User: The target is a DUF1963 domain-containing protein from Actinomycetes.

Target sequence: MAKLGGQPYWLDEPFWPVSATFRRPMVFVGQFPLPGPPVRMGYLFIADDPNGRGLTMEPEEGDNALLVQPGGRVPGFVRGLPRATGPSLWRRGARRTDRVPVELRVTAAGPVGSGAGRVAVTAAGPVGADRFGWVGGRPRGWRSDFVELLDDSWRFFFQIDGAEGIDGDAYALNFGGGTGYAFLSRDEREGRFFWDCA

Starting nanobody: EVQLLESGGGEVQPGGSLRLSCAASGFTFSEYAMSWYRQAPGKQREWVSTINDEGDIAYAESVKGRFTISRDNAKNTLYLQMSSLRAEDTAVYYCAKRPEDSTDTSTESRSWGQGTLVTVKP

All structures and binding outcomes here are computer predictions, not measurements. What does T105V+T107Y do in the first round?

Advisor: It gives a predicted gain and becomes the incumbent, the design that new mutations build on. In the binder's CDR3, T105 hydrogen-bonds to the backbone of target G72, whereas valine rests against that residue. T107 has no lasting partner, but tyrosine reaches target P70. Elsewhere, contacts form with target Y9 and E13, while binder A33 and N52 leave target P82. Added nonpolar contact may help, though this round cannot separate the two mutations.

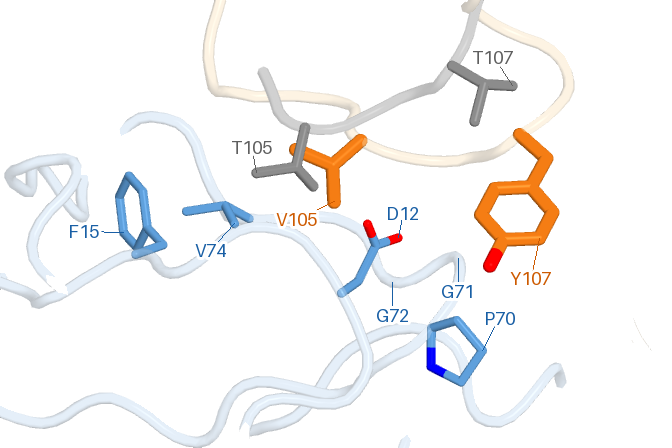
T105V+T107Y near target D12, P70, G72 and V74, with old side chains in gray, new ones in orange and target residues in blue. In every panel, a dashed line is a polar contact in that particular model; a bond that most other predictions lack is treated as absent in the text.

User: What about V105T, keeping Y107?

Advisor: The reversion is a poorer predicted binder, so V105 stays. Threonine recovers the hydrogen bond to target G72 and touches target V74, and contacts with target P82 and R83 return, but binder Y107 loses target P70. Alongside Y107, a nonpolar group at 105 seems to be worth more than that hydrogen bond.

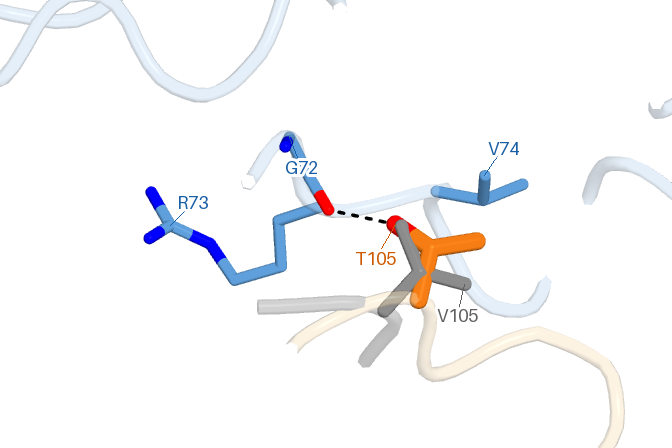
V105T beside target G72, R73 and V74.

User: How does S35K fare?

Advisor: It brings a large predicted loss. S35, in the binder's CDR1, hydrogen-bonds to target E13, and with lysine there is no reliable placement of the nanobody. A positive charge might seem to suit a glutamate, but the long side chain probably lacks room.

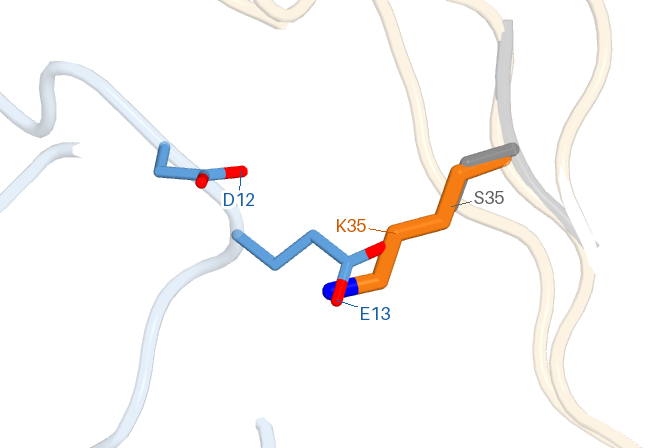
S35K overlaid on the incumbent's pose, near target D12 and E13.

User: And T50H+R98N?

Advisor: The calculation strongly disfavors the pair. Both original binder residues engage target E13, T50 from CDR2 through a hydrogen bond and R98 from CDR3 through a salt bridge. The variant has no dependable binding geometry. Lost charge pairing or crowding by histidine could be responsible, and their effects cannot be separated.

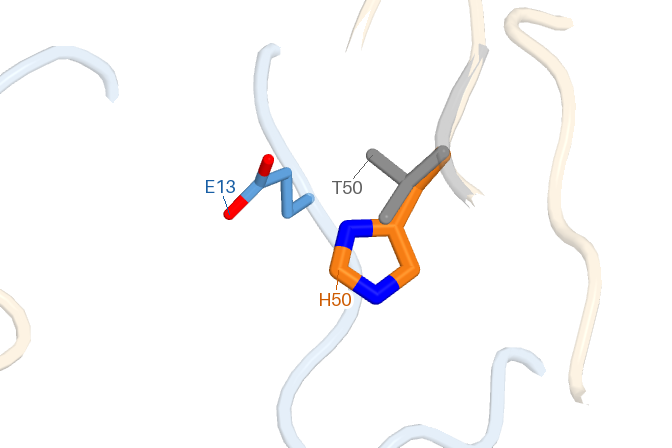
T50H from the double mutant, superimposed on the incumbent's pose beside target E13.

User: What happens with S102Y?

Advisor: The modelled interaction gets stronger, and this variant is the new incumbent. Serine in the binder's CDR3 only grazes target F15, while tyrosine lies against both F15 and P82. Aromatic rings pair well with phenylalanine and proline, which plausibly explains the gain. The nanobody also shifts: its N52 regains target P82 and its E54 pairs with target R83, while contacts with target Y9 and P70 disappear.

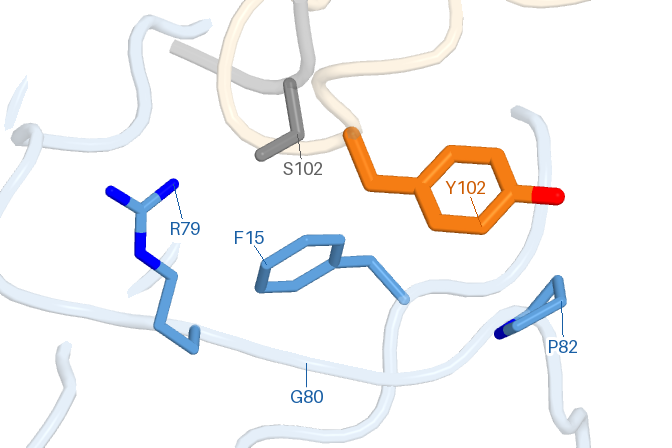
S102Y among target F15, R79, G80 and P82.

User: What is the effect of R110S?

Advisor: The result is a far poorer predicted binder. R110 in the binder's CDR3 forms salt bridges with target D12 and E13, and the serine variant cannot be positioned with confidence. A short, neutral side chain presumably leaves this acidic patch without an important countercharge.

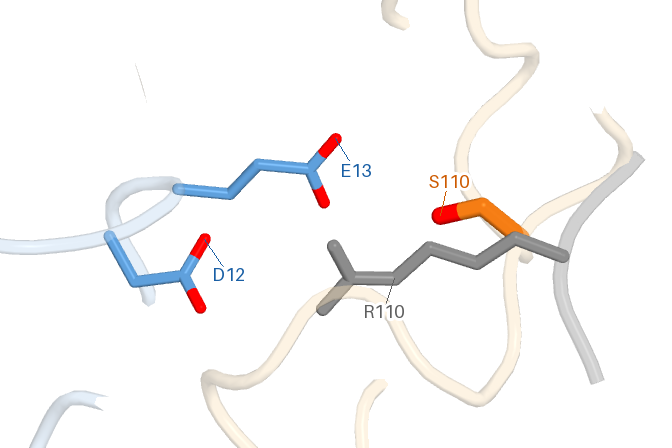
R110S laid over the incumbent's pose, with target D12 and E13.

User: How does T50I compare with the incumbent?

Advisor: The modelled interaction gets much weaker. Binder T50 now only brushes target E13 and P14. Isoleucine presses against both, but binder A58 loses its contact with P14. Extra nonpolar bulk may sit badly beside the charged glutamate, so closer contact need not mean a better fit.

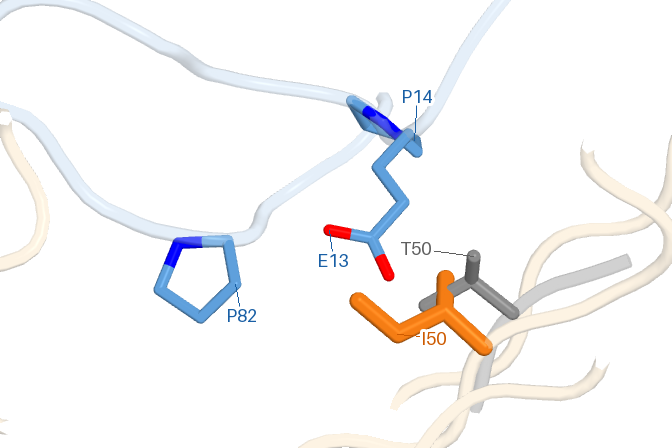
T50I next to target E13, P14 and P82.

User: What comes of Y102E+T103A?

Advisor: A large predicted loss follows. In the incumbent's CDR3, Y102 covers target F15 and P82, and T103 leans on target R79. Glutamate and alanine make only glancing contacts, and the salt bridge from binder E54 to target R83 goes too. Reduced packing is a likely cause, though this round does not apportion it between the mutations.

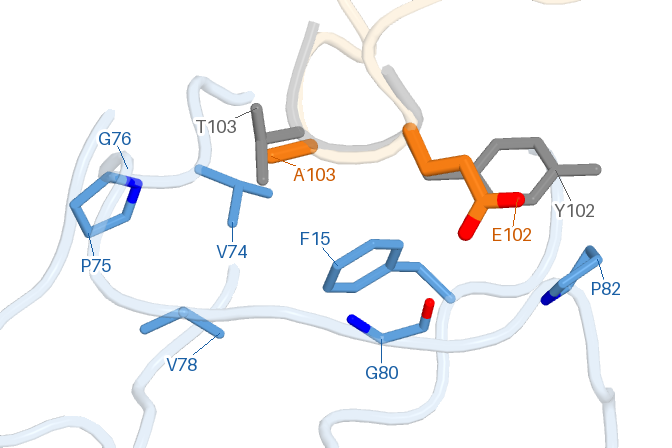
Y102E+T103A with target F15, V74, P75, V78, G80 and P82.

User: And if the mutations are N52D+Y107S?

Advisor: They are heavily disfavored by the calculation. Binder N52, in CDR2, touches target P82 and hydrogen-bonds to its backbone, while binder Y107 now touches and hydrogen-bonds to target D12. No trustworthy arrangement emerges for the variant. Aspartate lacks asparagine's hydrogen-bond donor and serine lacks tyrosine's reach, so either could matter.

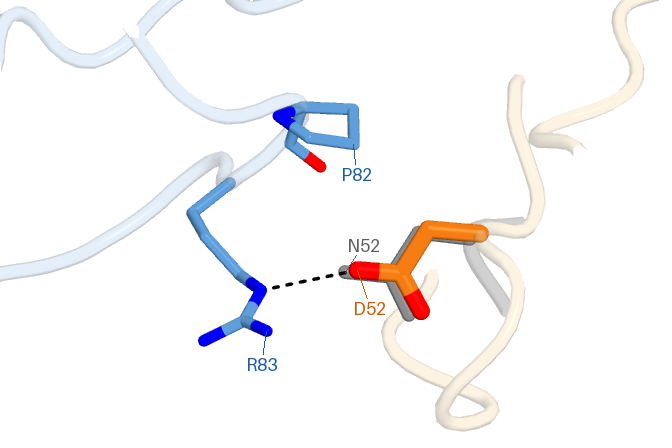
N52D from the double mutant, near target P82 and R83.

User: What does R98Y do?

Advisor: It makes a poorer predicted binder. Tyrosine keeps contact with target E13, reaches target P82 and hydrogen-bonds to the backbone of target P14, while binder T103 picks up target G76. However, arginine's salt bridge to E13 is gone, and the added contacts apparently do not repay it.

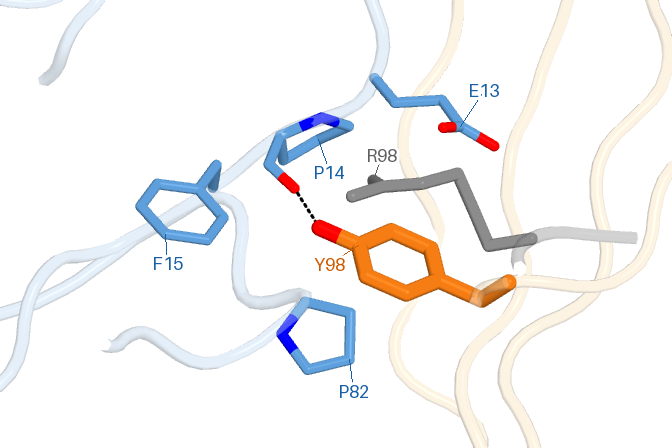
R98Y facing target E13, P14, F15 and P82.

User: What about Y107S alone?

Advisor: The predicted loss is large. Tyrosine lies against target D12 and hydrogen-bonds to it, whereas serine, probably too short, finds no stable partner. This mutation could therefore account for the result of N52D+Y107S, leaving the effect of N52D unknown.

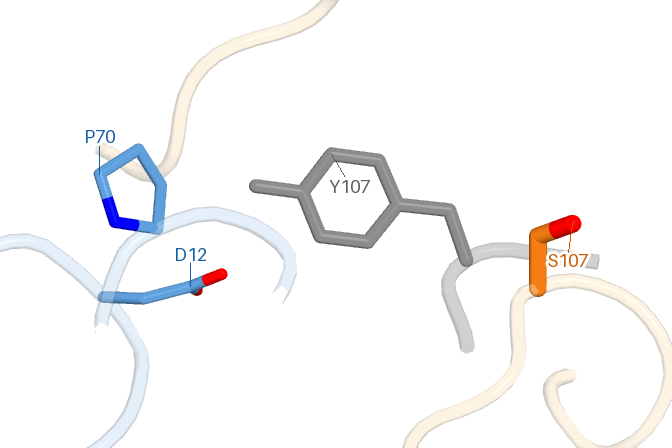
Y107S with target D12 and P70.

User: How does the round with T103V go?

Advisor: The calculation strongly disfavors it. Threonine sits against target R79, while the similarly sized valine hardly reaches it, although binder E61 gains contact with target Y9. The threonine hydroxyl may support the loop's shape or its hydration, but the contacts do not explain so large an effect.

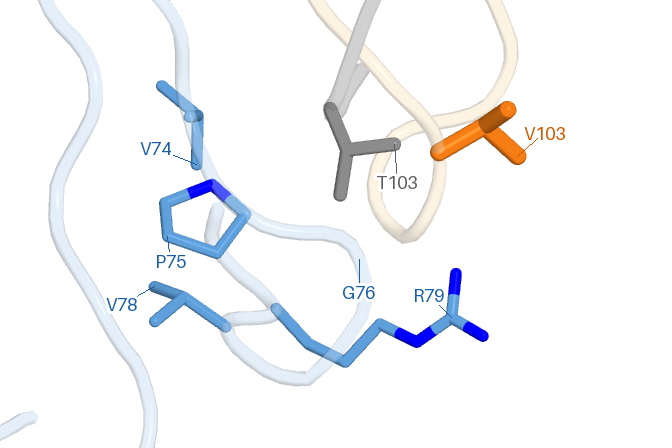
T103V beside target V74, P75, G76, V78 and R79.

User: And Y107N?

Advisor: The modelled interaction gets weaker, though the drop is smaller than with serine. Asparagine can form hydrogen bonds, yet it loses tyrosine's hold on target D12 and makes no persistent contact in its place. Polarity alone seems insufficient without the ring's length and surface.

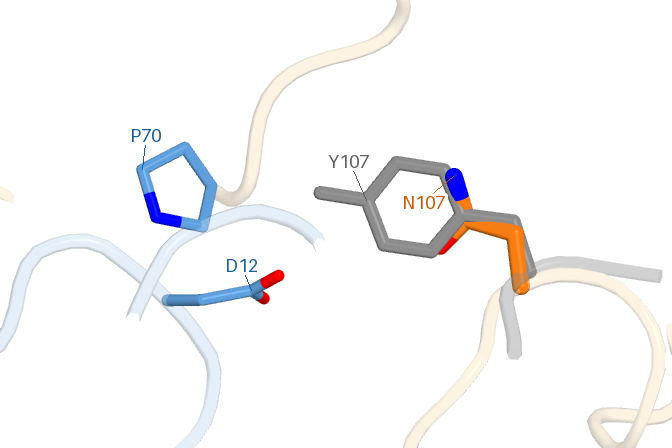
Y107N shown with target D12 and P70.

User: What happens with Y102W?

Advisor: This variant is a much poorer predicted binder. Tryptophan retains target F15 but trades target P82 for R79 and G80. The larger ring may be unable to settle where tyrosine does, which suggests that shape matters here as well as aromatic character.

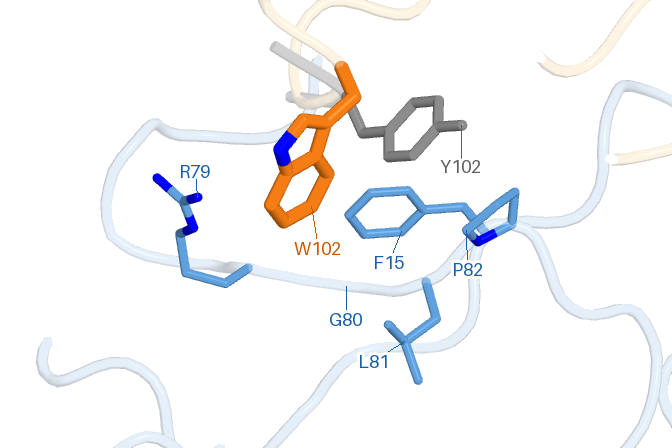
Y102W amid target F15, R79, G80, L81 and P82.

User: How about Y102R?

Advisor: It produces a large predicted loss, and the incumbent keeps Y102. Arginine gives up target F15 and P82 without finding a consistent partner, and the nanobody moves. New contacts with target V39 and R189 appear, but binder W47 loses target W10, and the CDR2 hydrogen bond to target P82 and salt bridge to target R83 break. A flexible, charged chain seems ill suited to this nonpolar patch.

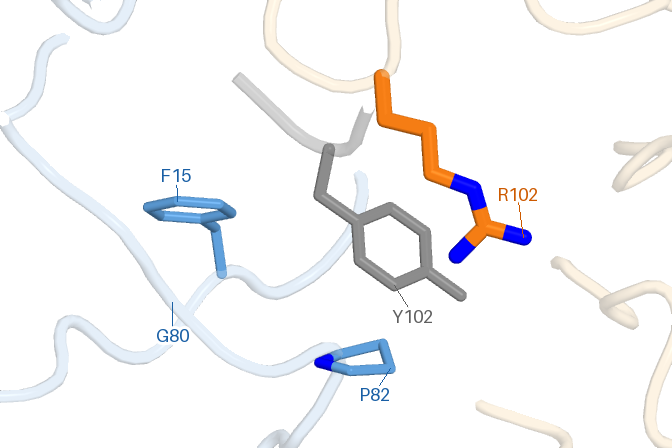
Y102R near target F15, G80 and P82.

User: What does D56K+T103R give?

Advisor: A far weaker modelled interaction. Binder D56, in CDR2, lies at the edge of target R83, and binder T103 contacts target R79. The variant has no well-defined bound position. Both mutations put positive charge near target arginines, so repulsion is plausible, but neither can be singled out.

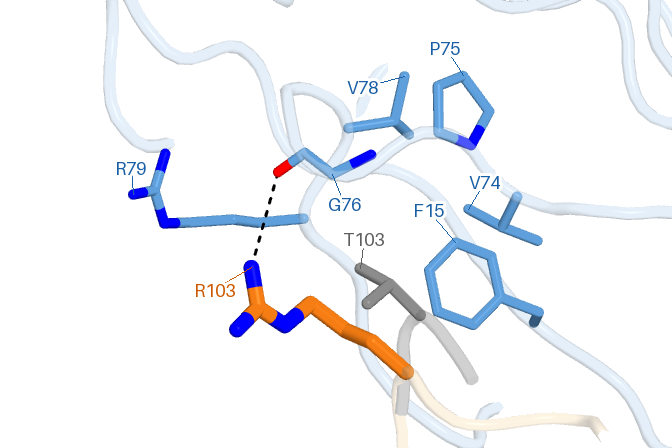
T103R from the double mutant, with target F15, V74, V78 and R79.

User: What is the outcome of E54D?

Advisor: It is favored by the calculation and becomes the incumbent. This CDR2 residue keeps its salt bridge to target R83 with a side chain one carbon shorter. Binder E61 gains target Y9, binder R98 hydrogen-bonds to the backbone of target P14, and binder T103 meets target F15, while binder V105 loses target V74. The shorter link may let the surrounding interface seat better.

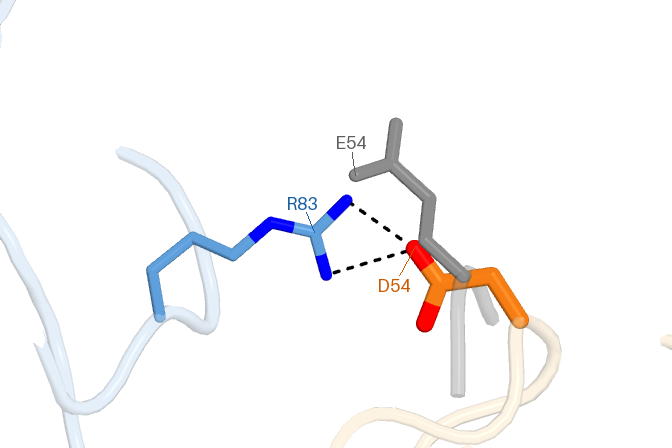
E54D opposite target R83.

User: And S35D?

Advisor: The calculation shows a large predicted loss. Binder S35 touches and hydrogen-bonds to target E13, and the aspartate variant yields no credible complex. Repulsion between the acids is likely. Since lysine also fares badly, the site appears to prefer a small, neutral side chain over either charge.

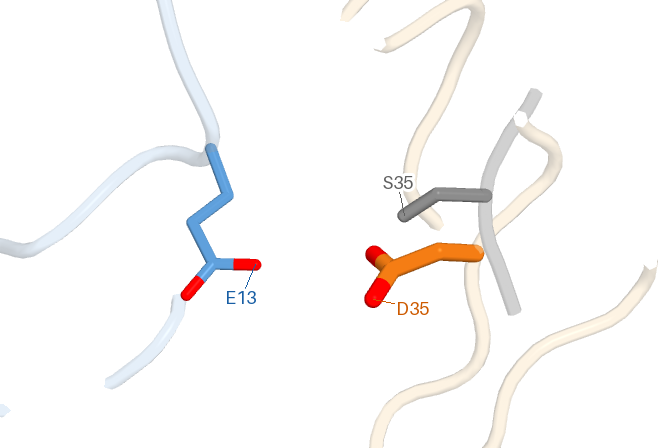
S35D beside target E13.

User: Which design is best overall, and what does this target want from a binder?

Advisor: The best carries E54D+S102Y+T105V+T107Y and is a far better predicted binder than the start, with a confidently modelled interface.

Its sequence: EVQLLESGGGEVQPGGSLRLSCAASGFTFSEYAMSWYRQAPGKQREWVSTINDDGDIAYAESVKGRFTISRDNAKNTLYLQMSSLRAEDTAVYYCAKRPEDYTDVSYESRSWGQGTLVTVKP

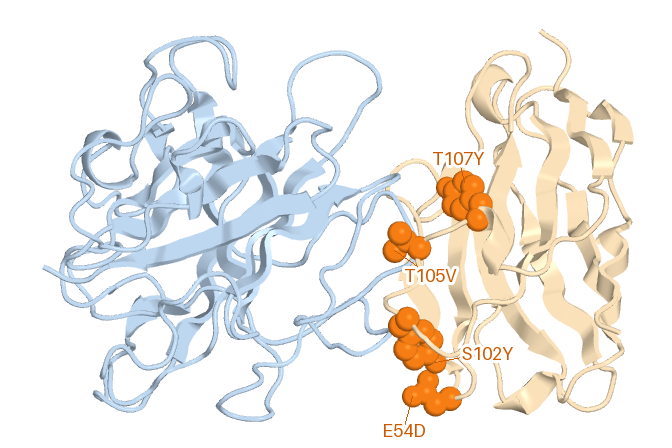
The whole final complex, with the target in pale blue, the binder in pale orange and side chains that differ from the start as orange spheres.

The predictions favor a binder that surrounds the target's acidic D12 and E13 with positive charges and hydrogen-bond donors. On the binder, that means arginines at 98 and 110 and a small serine at 35 for E13, with tyrosines at 37 and 107 for D12. Binder W47 spans target W10 to P14, flanked by binder A58 and E61, although these framework residues and Y37 are untested by mutation.

Across the rest of the site, the predictions favor tyrosine at binder position 102 to bridge target F15 and P82, and aspartate at 54 for target R83, with binder N52 bonding to the backbone of P82. They also prefer threonine at binder position 103 and valine at 105.

The binder changes they disfavor are a charge at 35, more bulk at 50, loss of either arginine, a short polar residue at 107, tryptophan or a charged residue at 102, valine at 103 and, less certainly, positive charges facing target R79 and R83.